Scientist: The target is a DUF488 family protein from Desulfovibrio: MSIILHRVYEHCLPDADVRILVDRIWPRGIAKAAASWDVWLKDIAPSSELRKWFAHDRGKWNEFQKRYTAELDASGAPLVRLRELLAAHGTAVFLYAAKDQDCNNAVALKNYLESRP

The starting design is a 65-residue minibinder: MLSDAELDALTDSFYREFPELAAALEADGIPVRGLIRIYVRQGRYEPAARRRLPRAARRWLRRHQ

The two are predicted to dock like this:
């Protein structure tokens, strides 16, 4: 099983068995009919409080990952559902809206999952 | 190999046949289009959807595999 990260606004969506939107908020400017995801797991995303605190500030990236890891460790049902999806499919795409393709919630989520197989 | 147009048509047909089920799936973060795409591609369901699918809906999906 492999996880591919893809920004929802970028072209050339990778071919994958399941496409999962991992943001809490619906990406601006995408109509329902144009949505490229198969599943929206909004409850896996960082809390609104954590998202607002991070505010895409790269200086906070290490602390963001620590706090998001703690949220994931405590999440329960959303993490169980995500792991079931990943177990049921060979490849997955995590879709996200953030402009920073290196320091965003999808990157942190992938790192979390790969460190805890 | 399901085209986007074919997938849209199947999605519309599913919604017409099972409107209450479709609404429940969407509320649970499972767009009907995504359910059909996964099933036609892999012969399997999104796991949470699997628990919601009555026999008639499972039969409908098999007919379109």
């Amino acid at each position: 099983m492999s996880i591919i990260l893809h920004r929802v606004y970028e072209h050339c969506l990778p071919d994958a068995d399941v496409r999962i939107l991992v943001d809490r908020i619906w990406p601006r400017g995408i109509a329902k009919a144009a949505a490229s995801w198969d599943v929206w797991l909004k409850d896996i995303a960082p809390s609104s409080e954590l998202r607002k605190w991070f505010a895409h500030d790269r200086g906070k990236w290490n602390e963001f990952q620590k706090r998001y890891t703690a949220e994931l460790d405590a999440s329960g049902a959303p993490l169980v559902r995500l792991r079931e999806l990943l177990a049921a499919h060979g490849t997955a795409v995590f879709l996200y809206a953030a402009k920073d393709q290196d320091c965003n919630n999808a990157v942190a989520l992938k790192n979390y999952l790969e460190s805890r197989p | 190999m399901l085209s986007d147009a074919e997938l849209d048509a199947l999605t519309d047909s599913f919604y017409r046949e099972f409107p209450e089920l479709a609404a429940a799936l969407e509320a649970d973060g499972i767009p009907v289009r995504g359910l059909i795409r996964i099933y036609v591609r892999q012969g399997r369901y999104e796991p949470a959807a699997r628990r919601r699918l009555p026999r008639a809906a499972r039969r409908w999906l098999r007919r379109h595999q």

Where does it sit?

Colleague: Its third helix faces the target's acidic Asp15, Asp17 and Asp38, along with His89. Neighbouring binder loops meet the target strand carrying Val39 and Trp40 and the helix carrying Arg81 and Leu85. All structures and effects on binding here are computed predictions, not measurements.

Scientist: What does Arg41Lys do in the binder's third helix?

Colleague: Predicted binding is about unchanged, so the start remains the working design. Arginine forms salt bridges with target Asp15 and Asp17, while lysine keeps only the first. A new hydrogen bond from binder Arg37 to the target's Asp17 backbone may compensate.

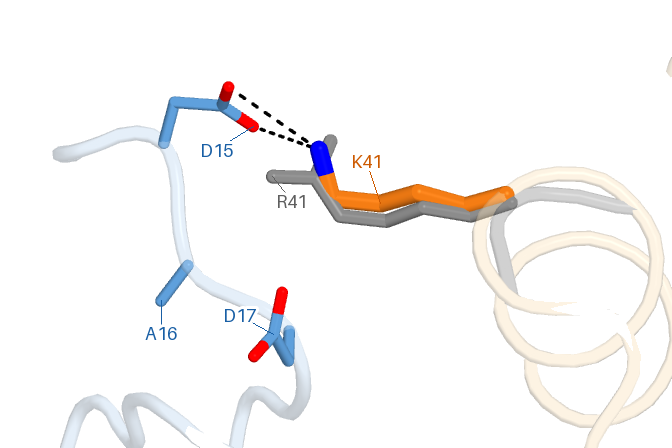
Arg41Lys near target Asp15 and Asp17, with the old side chain gray, the new one orange and target residues blue. These views use one predicted model apiece and draw its polar contacts as dashes; the text goes by what most predictions agree on, which may be fewer bonds.

Scientist: And Ile38Tyr, in the same helix?

Colleague: It is predicted to stabilize the complex and is kept. Isoleucine touches only target Asp38. Tyrosine also reaches target Val18 and His89, hydrogen-bonding to the latter, so a longer side chain with a polar tip seems to suit this spot.

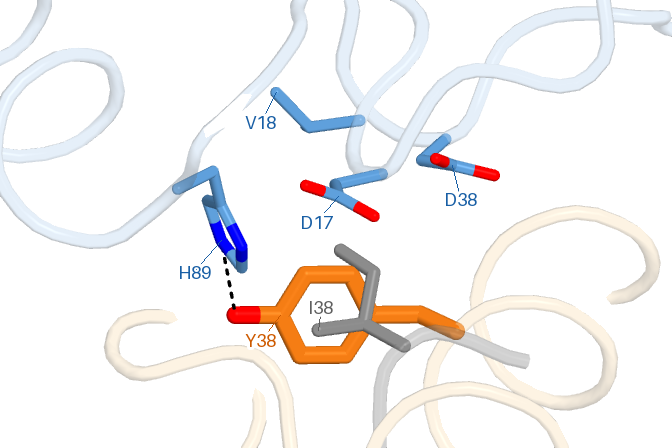
Ile38Tyr near target Val18, Asp38 and His89.

Scientist: What about Tyr15Arg in the first helix with Glu46Ser in a loop?

Colleague: The modelled interaction gets far weaker, with no reliable placement of the binder. In the working design, Tyr15 rests against target Ala33, while Glu46 touches target Val39 and pairs with Arg81. Either loss could matter.

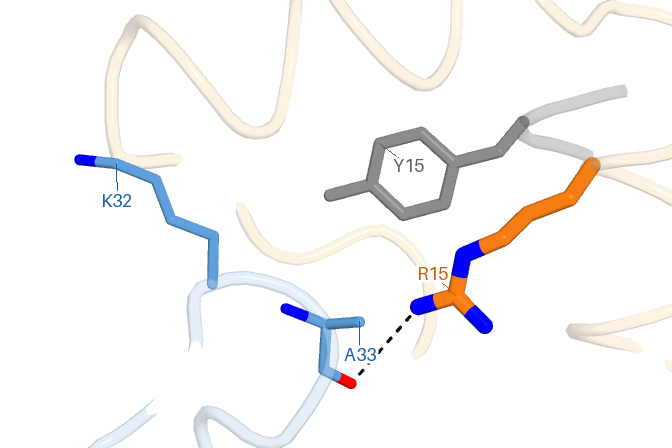
Tyr15Arg near target Lys32 and Ala33.

Scientist: How does the loop change Pro31Ser fare with Arg37Asp in the third helix?

Colleague: This variant is predicted to bind far more weakly and finds no clear position. Binder Pro31 normally lies against target Ala35, Trp37 and Asp38, and binder Arg37 bridges target Asp15 and Asp38. Aspartate would probably repel those acids, though its effect isn't isolated.

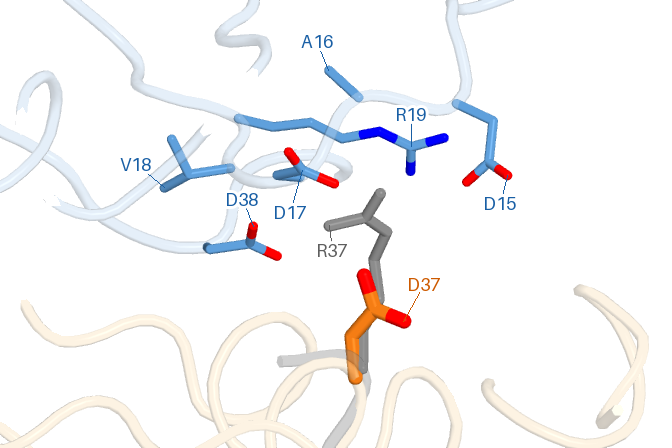
Arg37Asp, laid onto the earlier design's pose, near target Asp15, Arg19 and Asp38.

Scientist: Suppose Asp12Thr, Glu26Asp, Pro31Ser and Glu46Ser come together?

Colleague: They are predicted to destabilize the complex greatly, leaving its geometry uncertain. Binder Asp12 has no steady target contact, but Glu26 touches target Lys32, and Pro31 and Glu46 are also at the interface. The blame can't be divided.

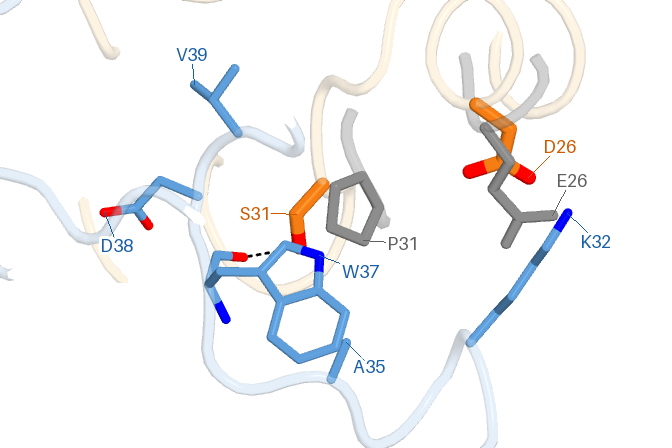
Pro31Ser and Glu26Asp near target Lys32, Trp37 and Asp38.

Scientist: What of Arg33Ala with the reversal Tyr38Ile?

Colleague: Predicted binding is much weaker, without a dependable pose. The third helix gives up an arginine lying against target Ala34 and the tyrosine that reaches target His89. Isoleucine is tolerated in the starting design, so losing Arg33 may contribute.

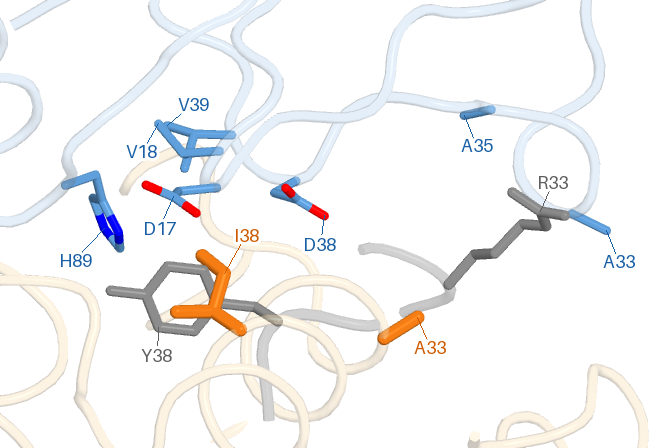
Tyr38Ile and Arg33Ala near target Val18, Ala33, Asp38 and His89.

Scientist: And Gln42His, further along that helix?

Colleague: The modelled interaction gets far stronger, and this becomes the working design. Histidine preserves glutamine's hydrogen bond to the target's Asp17 backbone and its contact with His89, and adds packing against Asp17. A flat, rigid ring may fit more snugly while supplying the same bond.

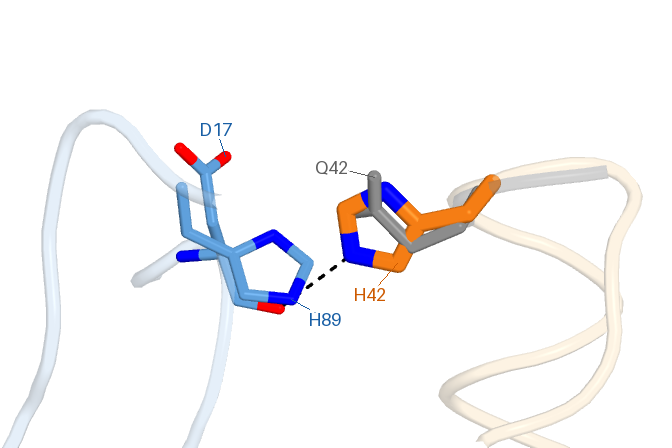
Gln42His near target Asp17 and His89.

Scientist: What happens with Arg37Lys and Glu46Trp?

Colleague: The pair is predicted to destabilize the complex severely, and no trustworthy arrangement emerges. Lysine keeps the charge but may not span target Asp15, Asp38 and the Ala16 backbone as arginine's forked tip does. Tryptophan adds bulk and cannot form the salt bridge to target Arg81. Either could be responsible.

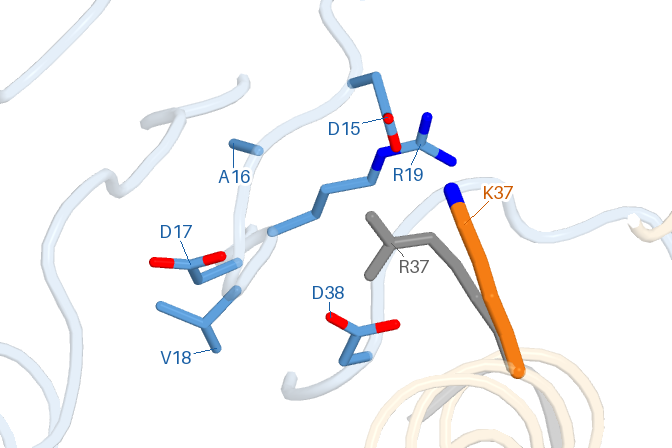
Arg37Lys, laid onto the earlier design's pose, near target Asp15, Ala16 and Asp38.

Scientist: How about Ala27Asp in the second helix with Pro31Ser?

Colleague: This variant is predicted to bind more tightly, and both changes carry forward. Position 27 has no steady target contact, and serine only grazes the surface proline covered. However, binder Arg33 gains contact with target Ala33 and a hydrogen bond to the Ala35 backbone, while binder Gly29 loses its bond to target Trp40. The benefit may come from this resettling.

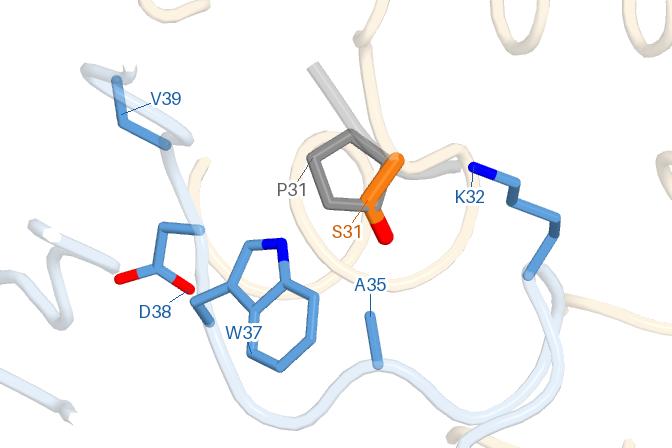
Pro31Ser near target Lys32, Ala35 and Trp37.

Scientist: What do Glu17Arg in the first helix and Val40Ala in the third do?

Colleague: The modelled interaction gets weaker. Neither position steadily touches the target before or after, though binder Tyr38 loses contact with target Val18.

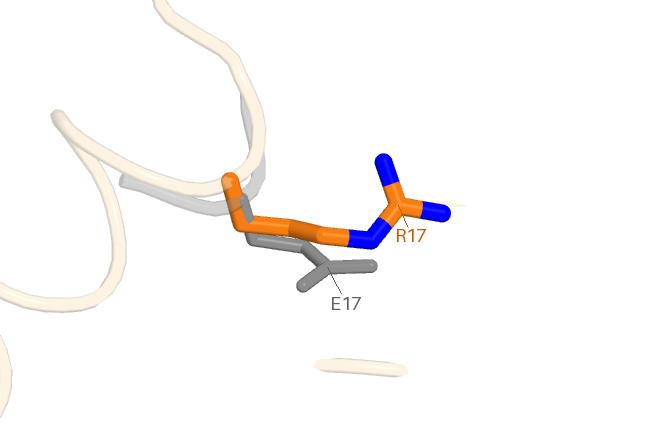
Glu17Arg, with no target residue close enough to draw.

Scientist: And Val40Ala alone?

Colleague: It too is predicted to bind more weakly, with the same contact lost, so this change suffices for a setback. Valine may support the helix that presents binder Tyr38.

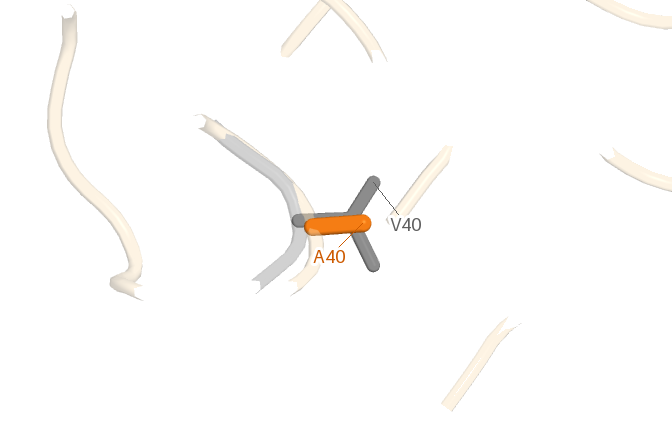
Val40Ala, with no target residue close enough to draw.

Scientist: What if Ala9Arg, in the first helix, accompanies Val40Ala?

Colleague: Compared with the working design, that is predicted to destabilize the complex. The arginine finds no lasting target partner, and binder Tyr38 again parts from target Val18. Valine stays.

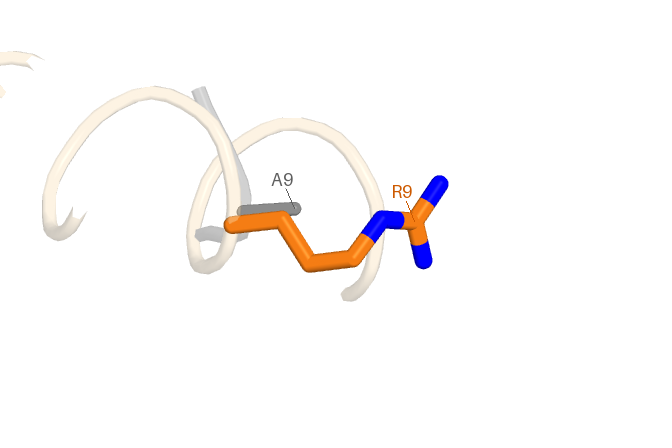
Ala9Arg, with no target residue close enough to draw.

Scientist: How do Tyr38His and Arg41Ile fare?

Colleague: Far weaker binding is predicted, with the binder's location unresolved. Histidine may lack tyrosine's reach toward target Val18 and His89, and isoleucine cannot form arginine's salt bridges with target Asp15 and Asp17.

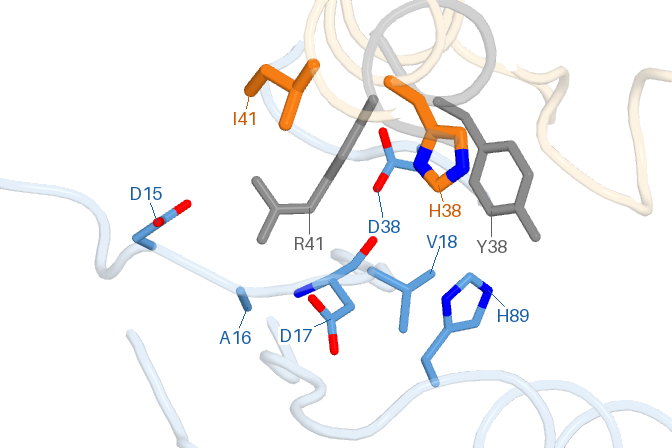
Tyr38His and Arg41Ile near target Asp15, Asp17, Val18 and His89.

Scientist: What about Glu46Asp?

Colleague: The modelled interaction gets far weaker. Aspartate keeps the salt bridge to target Arg81 but loses contact with Val39, and binder Arg41 loses its hydrogen bond to the target's Ala16 backbone. Packing at position 46 may matter more than charge.

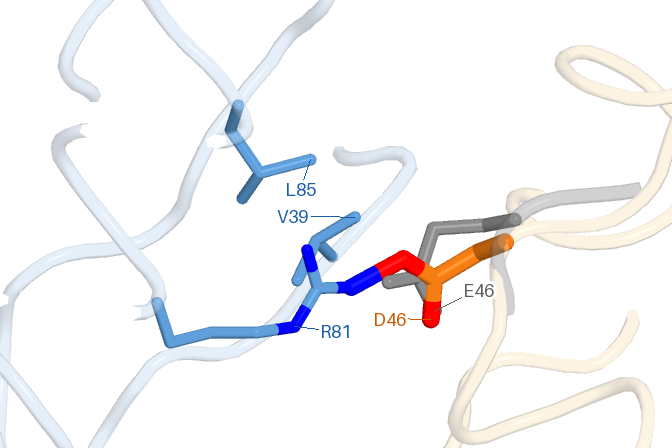
Glu46Asp near target Val39, Arg81 and Leu85.

Scientist: And Ser13Asp, Glu17Arg, Leu21Ala and Glu46Ile together?

Colleague: They are predicted to stabilize the complex, and all enter the working design. The first three, in the first two helices, make no steady target contact. Isoleucine gives up the bridge to target Arg81 but packs against Val39 and Asp38. Binder Gly29 and Ser31 also gain hydrogen bonds to the target backbone at Trp40 and Trp37, respectively. This fits the packing idea, though no single change can take the credit.

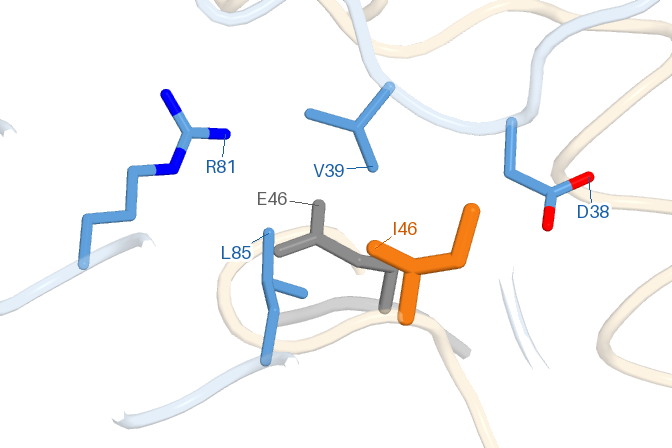
Glu46Ile near target Asp38, Val39 and Arg81.

Scientist: What does Gly34Thr do in the third helix?

Colleague: It is predicted to destabilize the complex sharply, leaving no convincing bound arrangement. Glycine just brushes target Trp37 and Asp38, so there is probably no room for a branched side chain.

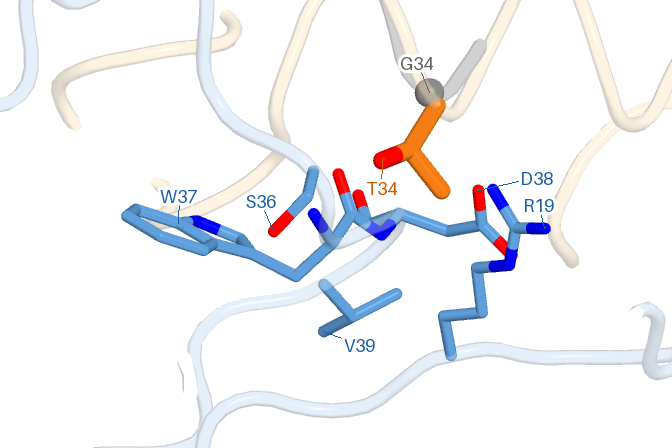
Gly34Thr, laid onto the earlier design's pose, near target Trp37 and Asp38.

Scientist: What of Thr11Ser, Ile30Arg, Gly34Met and Arg41Ala?

Colleague: This variant is predicted to bind far more weakly and cannot be placed reliably. Binder Thr11 normally touches target Ala33, and Ile30 skims target Asp38. Crowding at position 34 and losing Arg41's salt bridges are plausible causes, but they aren't separated.

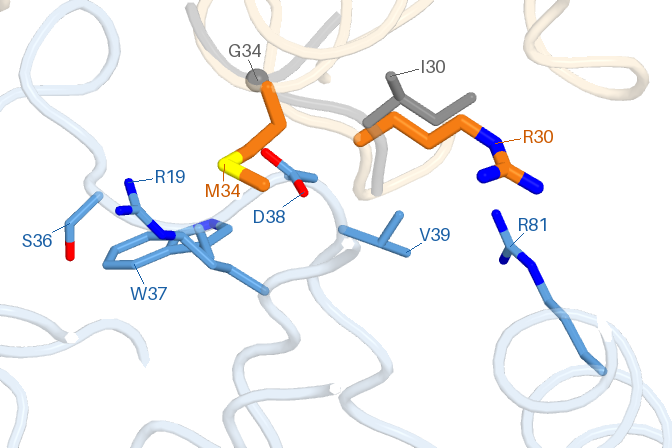
Gly34Met and Ile30Arg, laid onto the earlier design's pose, near target Trp37, Asp38 and Val39.

Scientist: And Arg37Met?

Colleague: The modelled interaction becomes much weaker, with no settled pose. Methionine is long but uncharged, so it cannot replace the salt bridges to target Asp15 and Asp38 or the hydrogen bond to Ala16. Those apparently outweigh arginine's closeness to the target's positive Arg19.

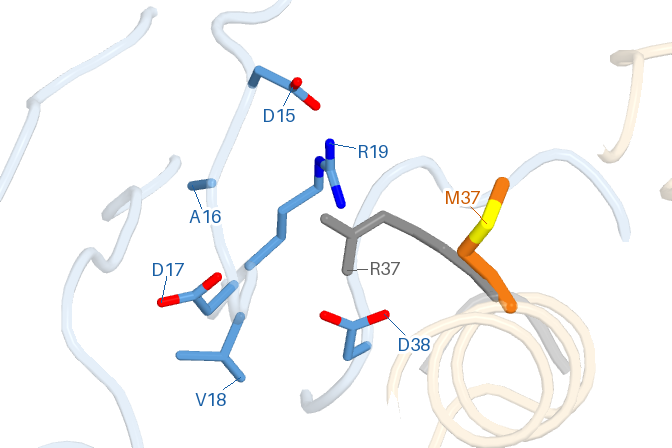
Arg37Met near target Asp15, Ala16, Arg19 and Asp38.

Scientist: Which design comes out best overall?

Colleague: The one carrying Ser13Asp, Glu17Arg, Leu21Ala, Ala27Asp, Pro31Ser, Ile38Tyr, Gln42His and Glu46Ile. It has a confidently modelled interface and is predicted to bind far more tightly than the start: MLSDAELDALTDDFYRRFPEAAAALEDDGISVRGLIRYYVRHGRYIPAARRRLPRAARRWLRRHQ

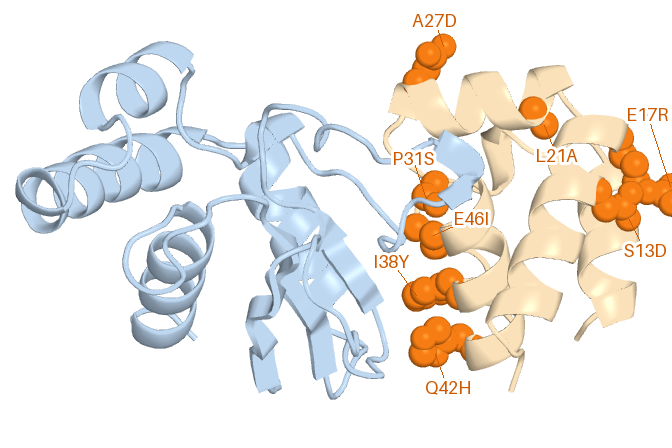
The final complex, with the target pale blue, the binder pale orange and side chains that differ from the start as orange spheres.

Scientist: So what does this target want from a binder?

Colleague: The predictions favor arginine at binder position 37 and a positive side chain at 41, facing target Asp15, Asp17 and Asp38. They favor hydrogen-bonding rings nearby: tyrosine at 38 for target His89, and histidine at 42 for the target's Asp17 backbone. Binder position 46 seems to need a side chain that packs against target Val39, as isoleucine does, while binder Gly29 and Ser31 bond to the adjoining target backbone. The predictions argue against removing the charge at binder position 37, enlarging Gly34, placing aspartate at 46, or trimming Val40 to alanine, even though that valine has no steady contact with the target.